Biochemist: The target is Peptidase M23 from Sulfurifustis variabilis: MTDSAGPRTTAASVRGAVRAFVIPTAAGAWYALSAGARDPRRAVLRHLLRDGARRAPSVEELCAWTGRADSREARVVLFQMQRAGWLIGDVAPLPERNEPPGDRLPALLEALSDRRQALLVDESGLCVAAAGMDEATAQRVAGLAQVLHGLCRTLVSEDEKAVGVFQLTMGAEPSPGWTLCALDVGCSRLLLGTCGNVYRESDAIVELAALLLRRYE

The starting minibinder is: MIEYKSFQDLLADLMFAASLSPEFWEEGWKIFEKGEKAKTKEEKLKVLEEAKEILRIMKELLIKKRPENKKKIEEFHDNIMELIENEMKKIKEE

Co-folded model of the target and the binder:
Amino acid sequence: MTDSAGPRTTAASVRGAVRAFVIPTAAGAWYALSAGARDPRRAVLRHLLRDGARRAPSVEELCAWTGRADSREARVVLFQMQRAGWLIGDVAPLPERNEPPGDRLPALLEALSDRRQALLVDESGLCVAAAGMDEATAQRVAGLAQVLHGLCRTLVSEDEKAVGVFQLTMGAEPSPGWTLCALDVGCSRLLLGTCGNVYRESDAIVELAALLLRRYE
Amino acid sequence: MIEYKSFQDLLADLMFAASLSPEFWEEGWKIFEKGEKAKTKEEKLKVLEEAKEILRIMKELLIKKRPENKKKIEEFHDNIMELIENEMKKIKEE
Repeated sequence: MTDSAGPRTTAASVRGAVRAFVIPTAAGAWYALSAGARDPRRAVLRHLLRDGARRAPSVEELCAWTGRADSREARVVLFQMQRAGWLIGDVAPLPERNEPPGDRLPALLEALSDRRQALLVDESGLCVAAAGMDEATAQRVAGLAQVLHGLCRTLVSEDEKAVGVFQLTMGAEPSPGWTLCALDVGCSRLLLGTCGNVYRESDAIVELAALLLRRYE
Repeated sequence: MIEYKSFQDLLADLMFAASLSPEFWEEGWKIFEKGEKAKTKEEKLKVLEEAKEILRIMKELLIKKRPENKKKIEEFHDNIMELIENEMKKIKEE
């Protein structure tokens, strides 16, 4: 029979332990990058992506992130995200990566293309990163992608309905096509180009979104 | 010793804990809704009893899916149960 005199837990310690560790899913990451953060759901997703593996937000954080003064309204936002399948949790912390984030870009891009060729293009039309192609080819493709994206936005004629994804196929079989996805990362919009289809279910988009939001937002 | 600022804060953490398993998202939401509508001590206690049962079933499922995490899942579950029981005690004393 032990006679411990001190308390064995504190409210802060136990309260932290009951909130799961959380990170957005691939679907959540795509939603977070599909438009600006005026949507409270995107605001929450972007905070979670930037912060990495962490416990679910407190009520105070959720109210601040959603811009809702009423905690019930902020909690409804969280529930909508859960029902959409945009969040995944674990009782244990997610593993941390020890590599510098910038060194990860080519591997992440490669994982998003079923042909393992992809690139990331900034608003100037410059290739920020590429996988599966040499530098000269990547910069030529980046310039073409920016021009094609600009034309597609013009043809749609609705600014906020801008095509986030389009595919281009040229040449004879079995030549693969290209998919272009616009990514909203705060003050910038980037183009993700993948040879062939974009692998939307790949977890690479979660890490890519986190890296881009930390860098450009 | 272990407590929340309010019944509603506990409900929010329980709802998020239920999202650890997709099979329980709807049950978690139902508990949250019932708790938001609960006005009397009896209603609040009933919601917390329902939450305990759902969490027990979720624990069994999570251990089955991830047996390597059994100890961590049990610790998480025990912590939640302690918080729920402390809140139930607080409600009975009101």

Structural biologist: All structures and binding effects here are computed, not measured.

Biochemist: Assume the binder gets L20→Y/L83→V. Is binding predicted to drop?

Structural biologist: No, it should stay about level, so the starting design remains the baseline. L20, in the binder's first helix, lies against target A20, G89, D90 and V91, whereas tyrosine keeps only G89. Valine at 83 still meets target V18. The contacts don't explain why the loss costs so little.

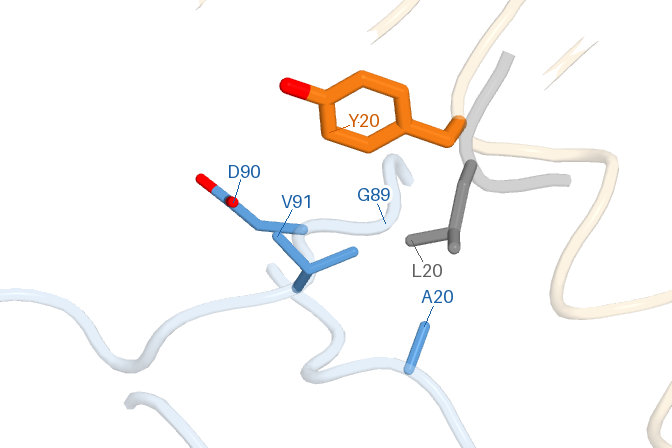
L20→Y beside target A20, G89, D90 and V91, with the old side chain gray, the new one orange and target residues blue. These views use one predicted model apiece and draw its polar contacts as dashes; the text follows the consensus of the predictions, so the two can differ.

Biochemist: True or false: L20→V/W25→Y/K72→Y changes predicted binding very little.

Structural biologist: False; it improves, and this becomes the baseline. V20 retains target G89, D90 and V91. In the second helix, Y25 trades tryptophan's contact with target G85 for Q82 and a hydrogen bond to the L87 backbone. In the fourth, Y72 covers target V91, A92 and P93, where lysine reached only A92. A ring plausibly suits that nonpolar loop, though the mutations share the credit.

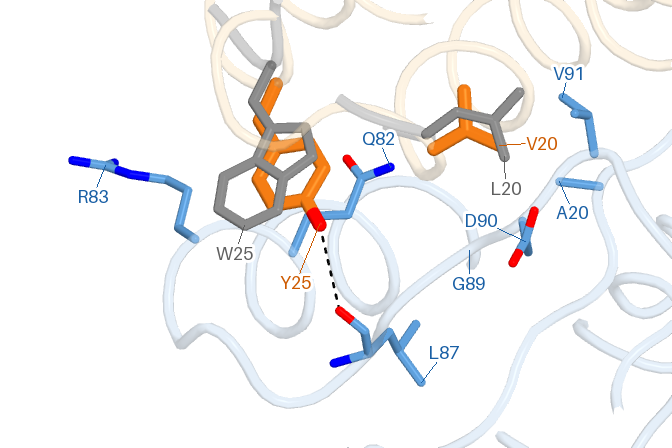
L20→V/W25→Y with target A20, Q82, L87, G89, D90 and V91.

Biochemist: Is it true that F16→L/S19→A would leave binding unaffected?

Structural biologist: No, predicted binding rises sharply, and we keep both. The binder shifts position. F16 reached toward target A56, P57 and L78; leucine settles against R75, L78 and F79 on the target helix. Residue 19 gives up a backbone hydrogen bond with target G89 for one with Q82, and its methyl meets F79. The smaller pair probably lets the helices fit together better.

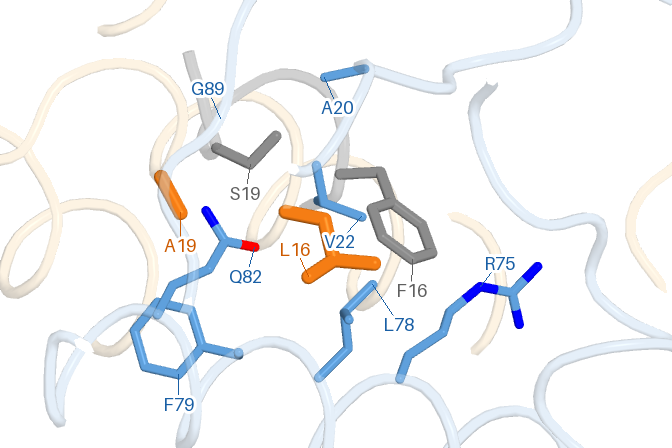
F16→L/S19→A with target R75, L78, F79, Q82 and G89.

Biochemist: How does A19→S/Y72→K look for binding?

Structural biologist: Very poor in the prediction, so the baseline stands. The binder moves, serine restores the backbone bond to target G89 in place of the F79 and Q82 contacts, and lysine only grazes target V91 and A92. Both reversions sacrifice nonpolar contact, a likely cost.

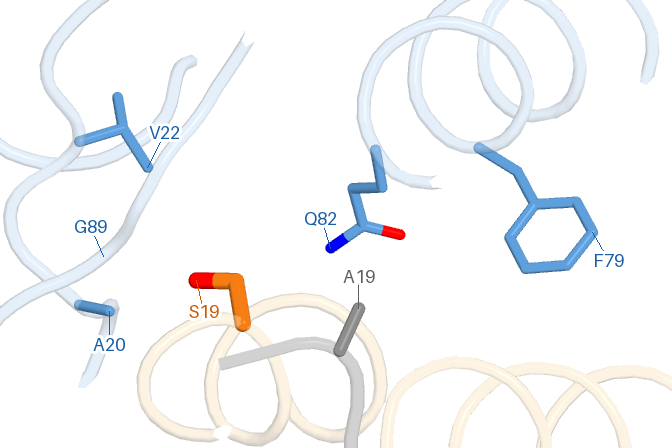
A19→S with target F79, Q82 and G89.

Biochemist: Say what M15→F/Y72→R/F76→I does to the interaction.

Structural biologist: It is predicted to loosen it severely, with no reliable placement of the binder. In the baseline, M15 rests on target V76 and F79, while Y72 and F76 share target V91. All those fits change together, so I can't single one out.

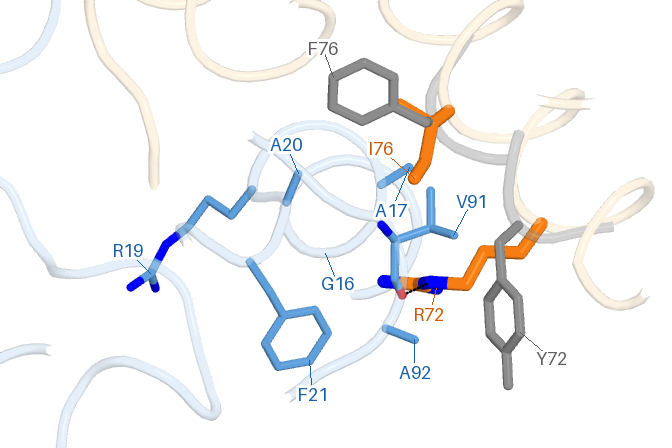
Y72→R/F76→I with target R19, A20, V91 and A92.

Biochemist: Suppose we introduce D9→S/Y25→R/N69→E. Is binding predicted to drop?

Structural biologist: Yes, steeply, and the binder's position becomes uncertain. Baseline D9 forms a salt bridge with target R75, Y25 lies over target F79, Q82 and R83, and N69 only brushes target D90 and A92. Serine removes a charge pair, while arginine near R83 and glutamate near D90 could add repulsion.

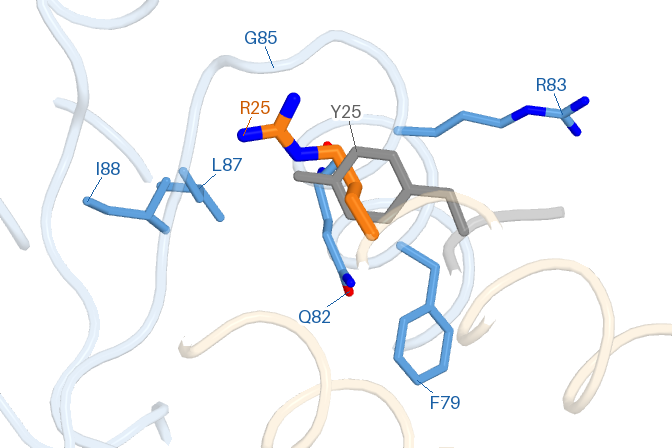
Y25→R with target F79, Q82 and R83.

Biochemist: True or false: W29→I/I91→L makes little difference to predicted binding.

Structural biologist: False; it deteriorates badly, and no dependable complex emerges. W29 covers target V76 and F79, whereas I91 has no lasting target contact. I suspect the loss of the broad ring, though an effect of residue 91 on the binder's fold is possible.

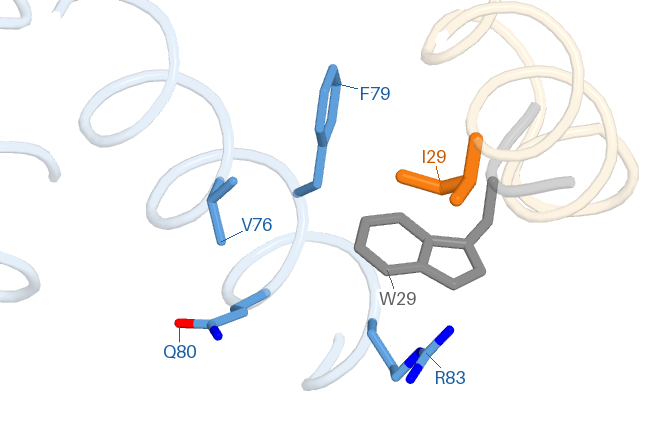
W29→I with target V76, F79, Q80 and R83.

Biochemist: Would L16→V/N79→I leave binding unaffected?

Structural biologist: No, it is expected to fall a long way. Valine keeps target R75 and L78 but loses F79, and A19's hydrogen bond to target Q82 disappears. Binder residue 79 is peripheral before and after. Valine may be too short here.

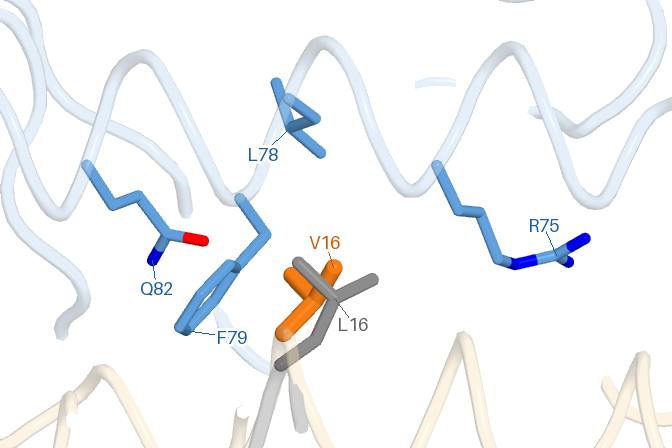
L16→V with target R75, L78, F79 and Q82.

Biochemist: How does L16→F/N69→Q look?

Structural biologist: Much weaker, by prediction. Phenylalanine reaches target V22 and A56, keeping L78 but leaving R75 and F79. The binder shifts, and D9 loses its hydrogen bond to target S71. Residue 69 still only skims the target, so the ring's bulk is the likelier cause.

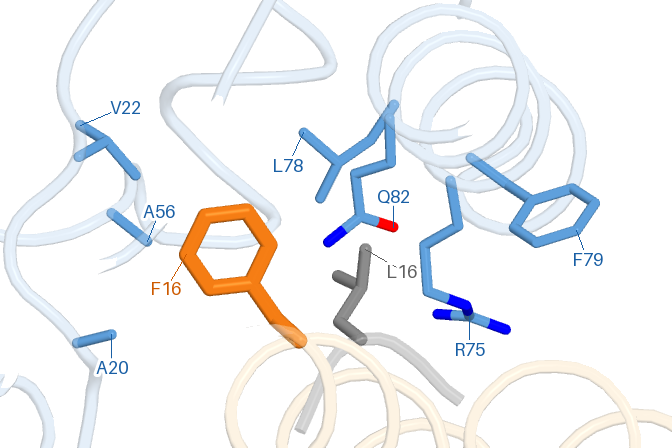
L16→F with target V22, A56, R75, L78 and F79.

Biochemist: Tell me what W29→I/Y72→L does to the interaction.

Structural biologist: It greatly loosens the modelled interaction, and the binder shifts. Isoleucine keeps target F79 but loses V76; leucine hardly reaches target V91 and A92 and misses P93. Both remain hydrophobic, which suggests that ring size and shape matter at one or both sites.

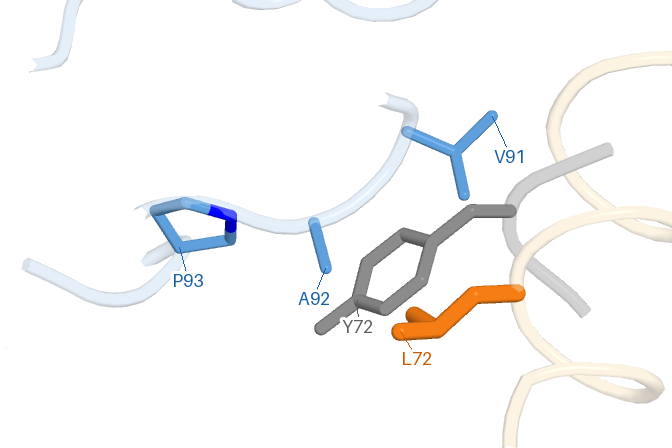
Y72→L with target V91, A92 and P93.

Biochemist: Assume I2→V/A19→G/E33→Q. Is binding predicted to drop?

Structural biologist: Yes, though less drastically. Residues 2 and 33 make little or no target contact either way. Glycine loses alanine's contact with target F79 and its hydrogen bond to Q82. The missing methyl and glycine's tendency to destabilize helices are plausible reasons.

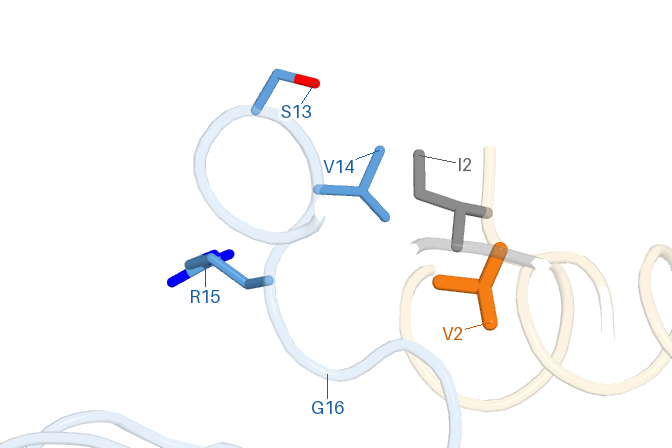
I2→V with target S13, V14, R15 and G16.

Biochemist: True or false: Q8→I/D13→N hardly changes predicted binding.

Structural biologist: False; it worsens greatly, leaving no trustworthy binding position. Baseline Q8 leans on target R72, and D13 forms a salt bridge with target R75. Neutral asparagine cannot keep that charge pairing, though isoleucine beside an arginine may also contribute.

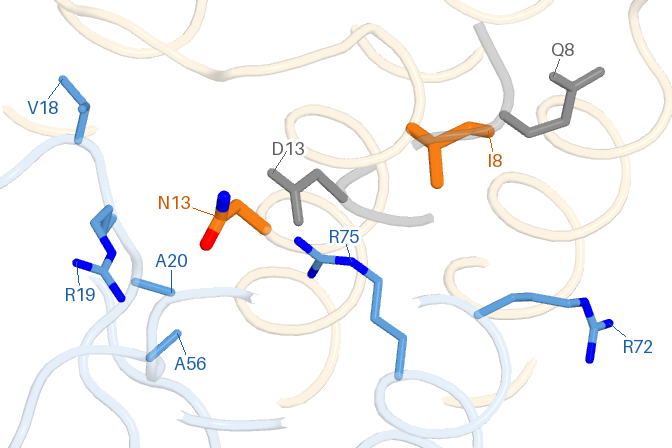
Q8→I/D13→N with target V18, R19, R72 and R75.

Biochemist: Is it true that L11→A/E26→D would leave binding unaffected?

Structural biologist: No, it is predicted to rise, making this the baseline. E26 only grazed target R83, but aspartate forms a salt bridge with it, perhaps because the shorter side chain positions the charge better. Residue 11 has no steady target contact either way, although an indirect contribution remains possible.

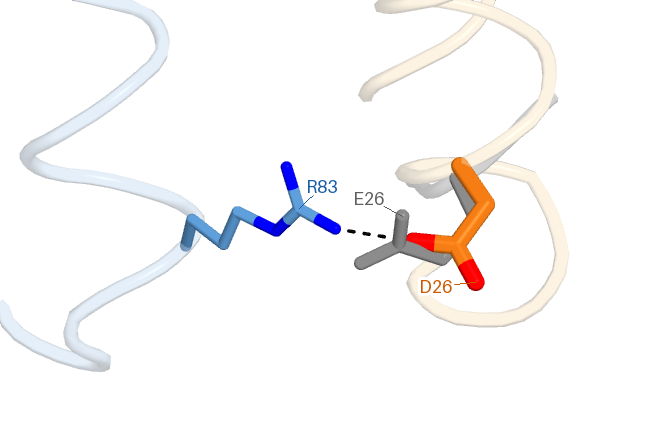
E26→D with target R83.

Biochemist: How does A17→L/D26→L look?

Structural biologist: Poor, with a large predicted loss. Leucine at 17 gains contact with target V18, but leucine at 26 forfeits the salt bridge to target R83, and binder V20 loses target V91. The added nonpolar contact apparently cannot compensate.

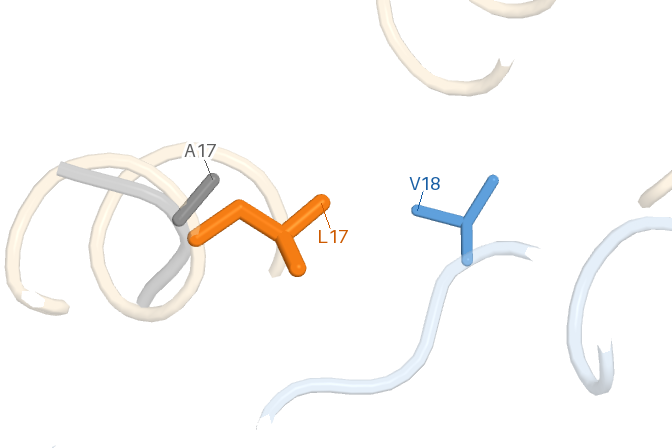
A17→L with target V18.

Biochemist: Say what Y4→F/L16→I/E36→F does to the interaction.

Structural biologist: It loosens it in the prediction, so the baseline stays. Residue 4 loses only glancing contacts. I16 keeps target R75, L78 and F79, exchanging R19 for V18. F36 gives up the salt bridge to target R72, and binder D9 switches its own from target R75 to R72. Disturbed charge pairing may matter more than the isoleucine.

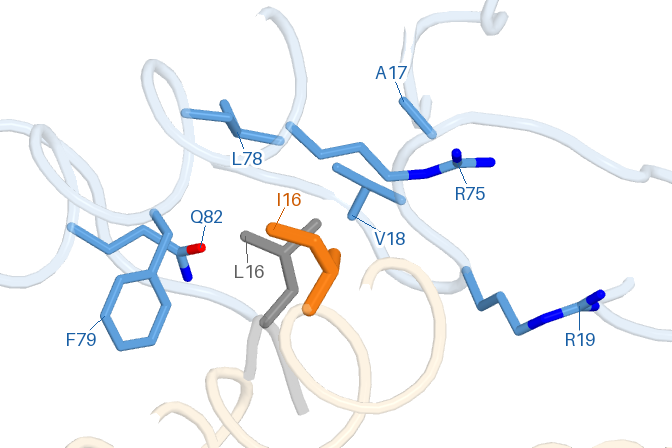
L16→I with target V18, R19, R75, L78 and F79.

Biochemist: Which design is best overall?

Structural biologist: The one carrying L11→A/F16→L/S19→A/L20→V/W25→Y/E26→D/K72→Y. It has a confidently modelled interface and is predicted to bind far better than the start.

Its sequence is: MIEYKSFQDLAADLMLAAAVSPEFYDEGWKIFEKGEKAKTKEEKLKVLEEAKEILRIMKELLIKKRPENKKYIEEFHDNIMELIENEMKKIKEE

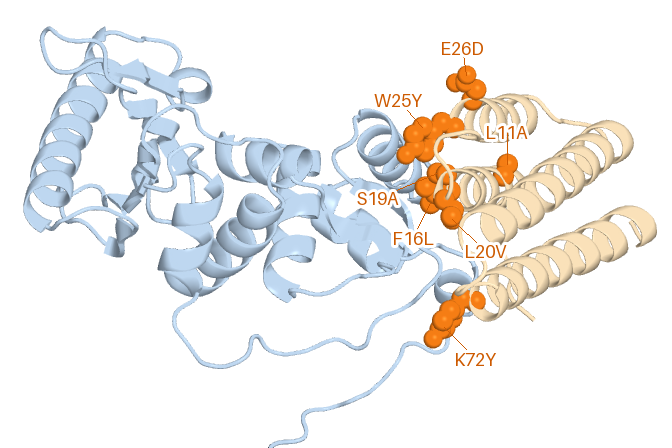
The whole final complex, with the target pale blue, the binder pale orange and side chains that differ from the start as orange spheres.

Biochemist: So what does this target want from a binder?

Structural biologist: The predictions favor a fitted nonpolar surface bordered by acids. Binder M15, L16, A19, Y25 and W29 surround target F79, with leucine preferred at 16, alanine at 19 and aromatic rings at 25 and 29. Binder V20, Y72, I73 and F76 gather around target V91, while F76, I80 and L83 cover target V18. Among the acids, D9 pairs with target R75, D13 with R19 and R75, D26 with R83, and E36 with R72.

The predictions argue against neutralizing those acids, replacing the rings at 29 and 72, putting phenylalanine or valine at 16, or using serine or glycine at 19. Since every trial combines mutations, each single-position preference remains an inference.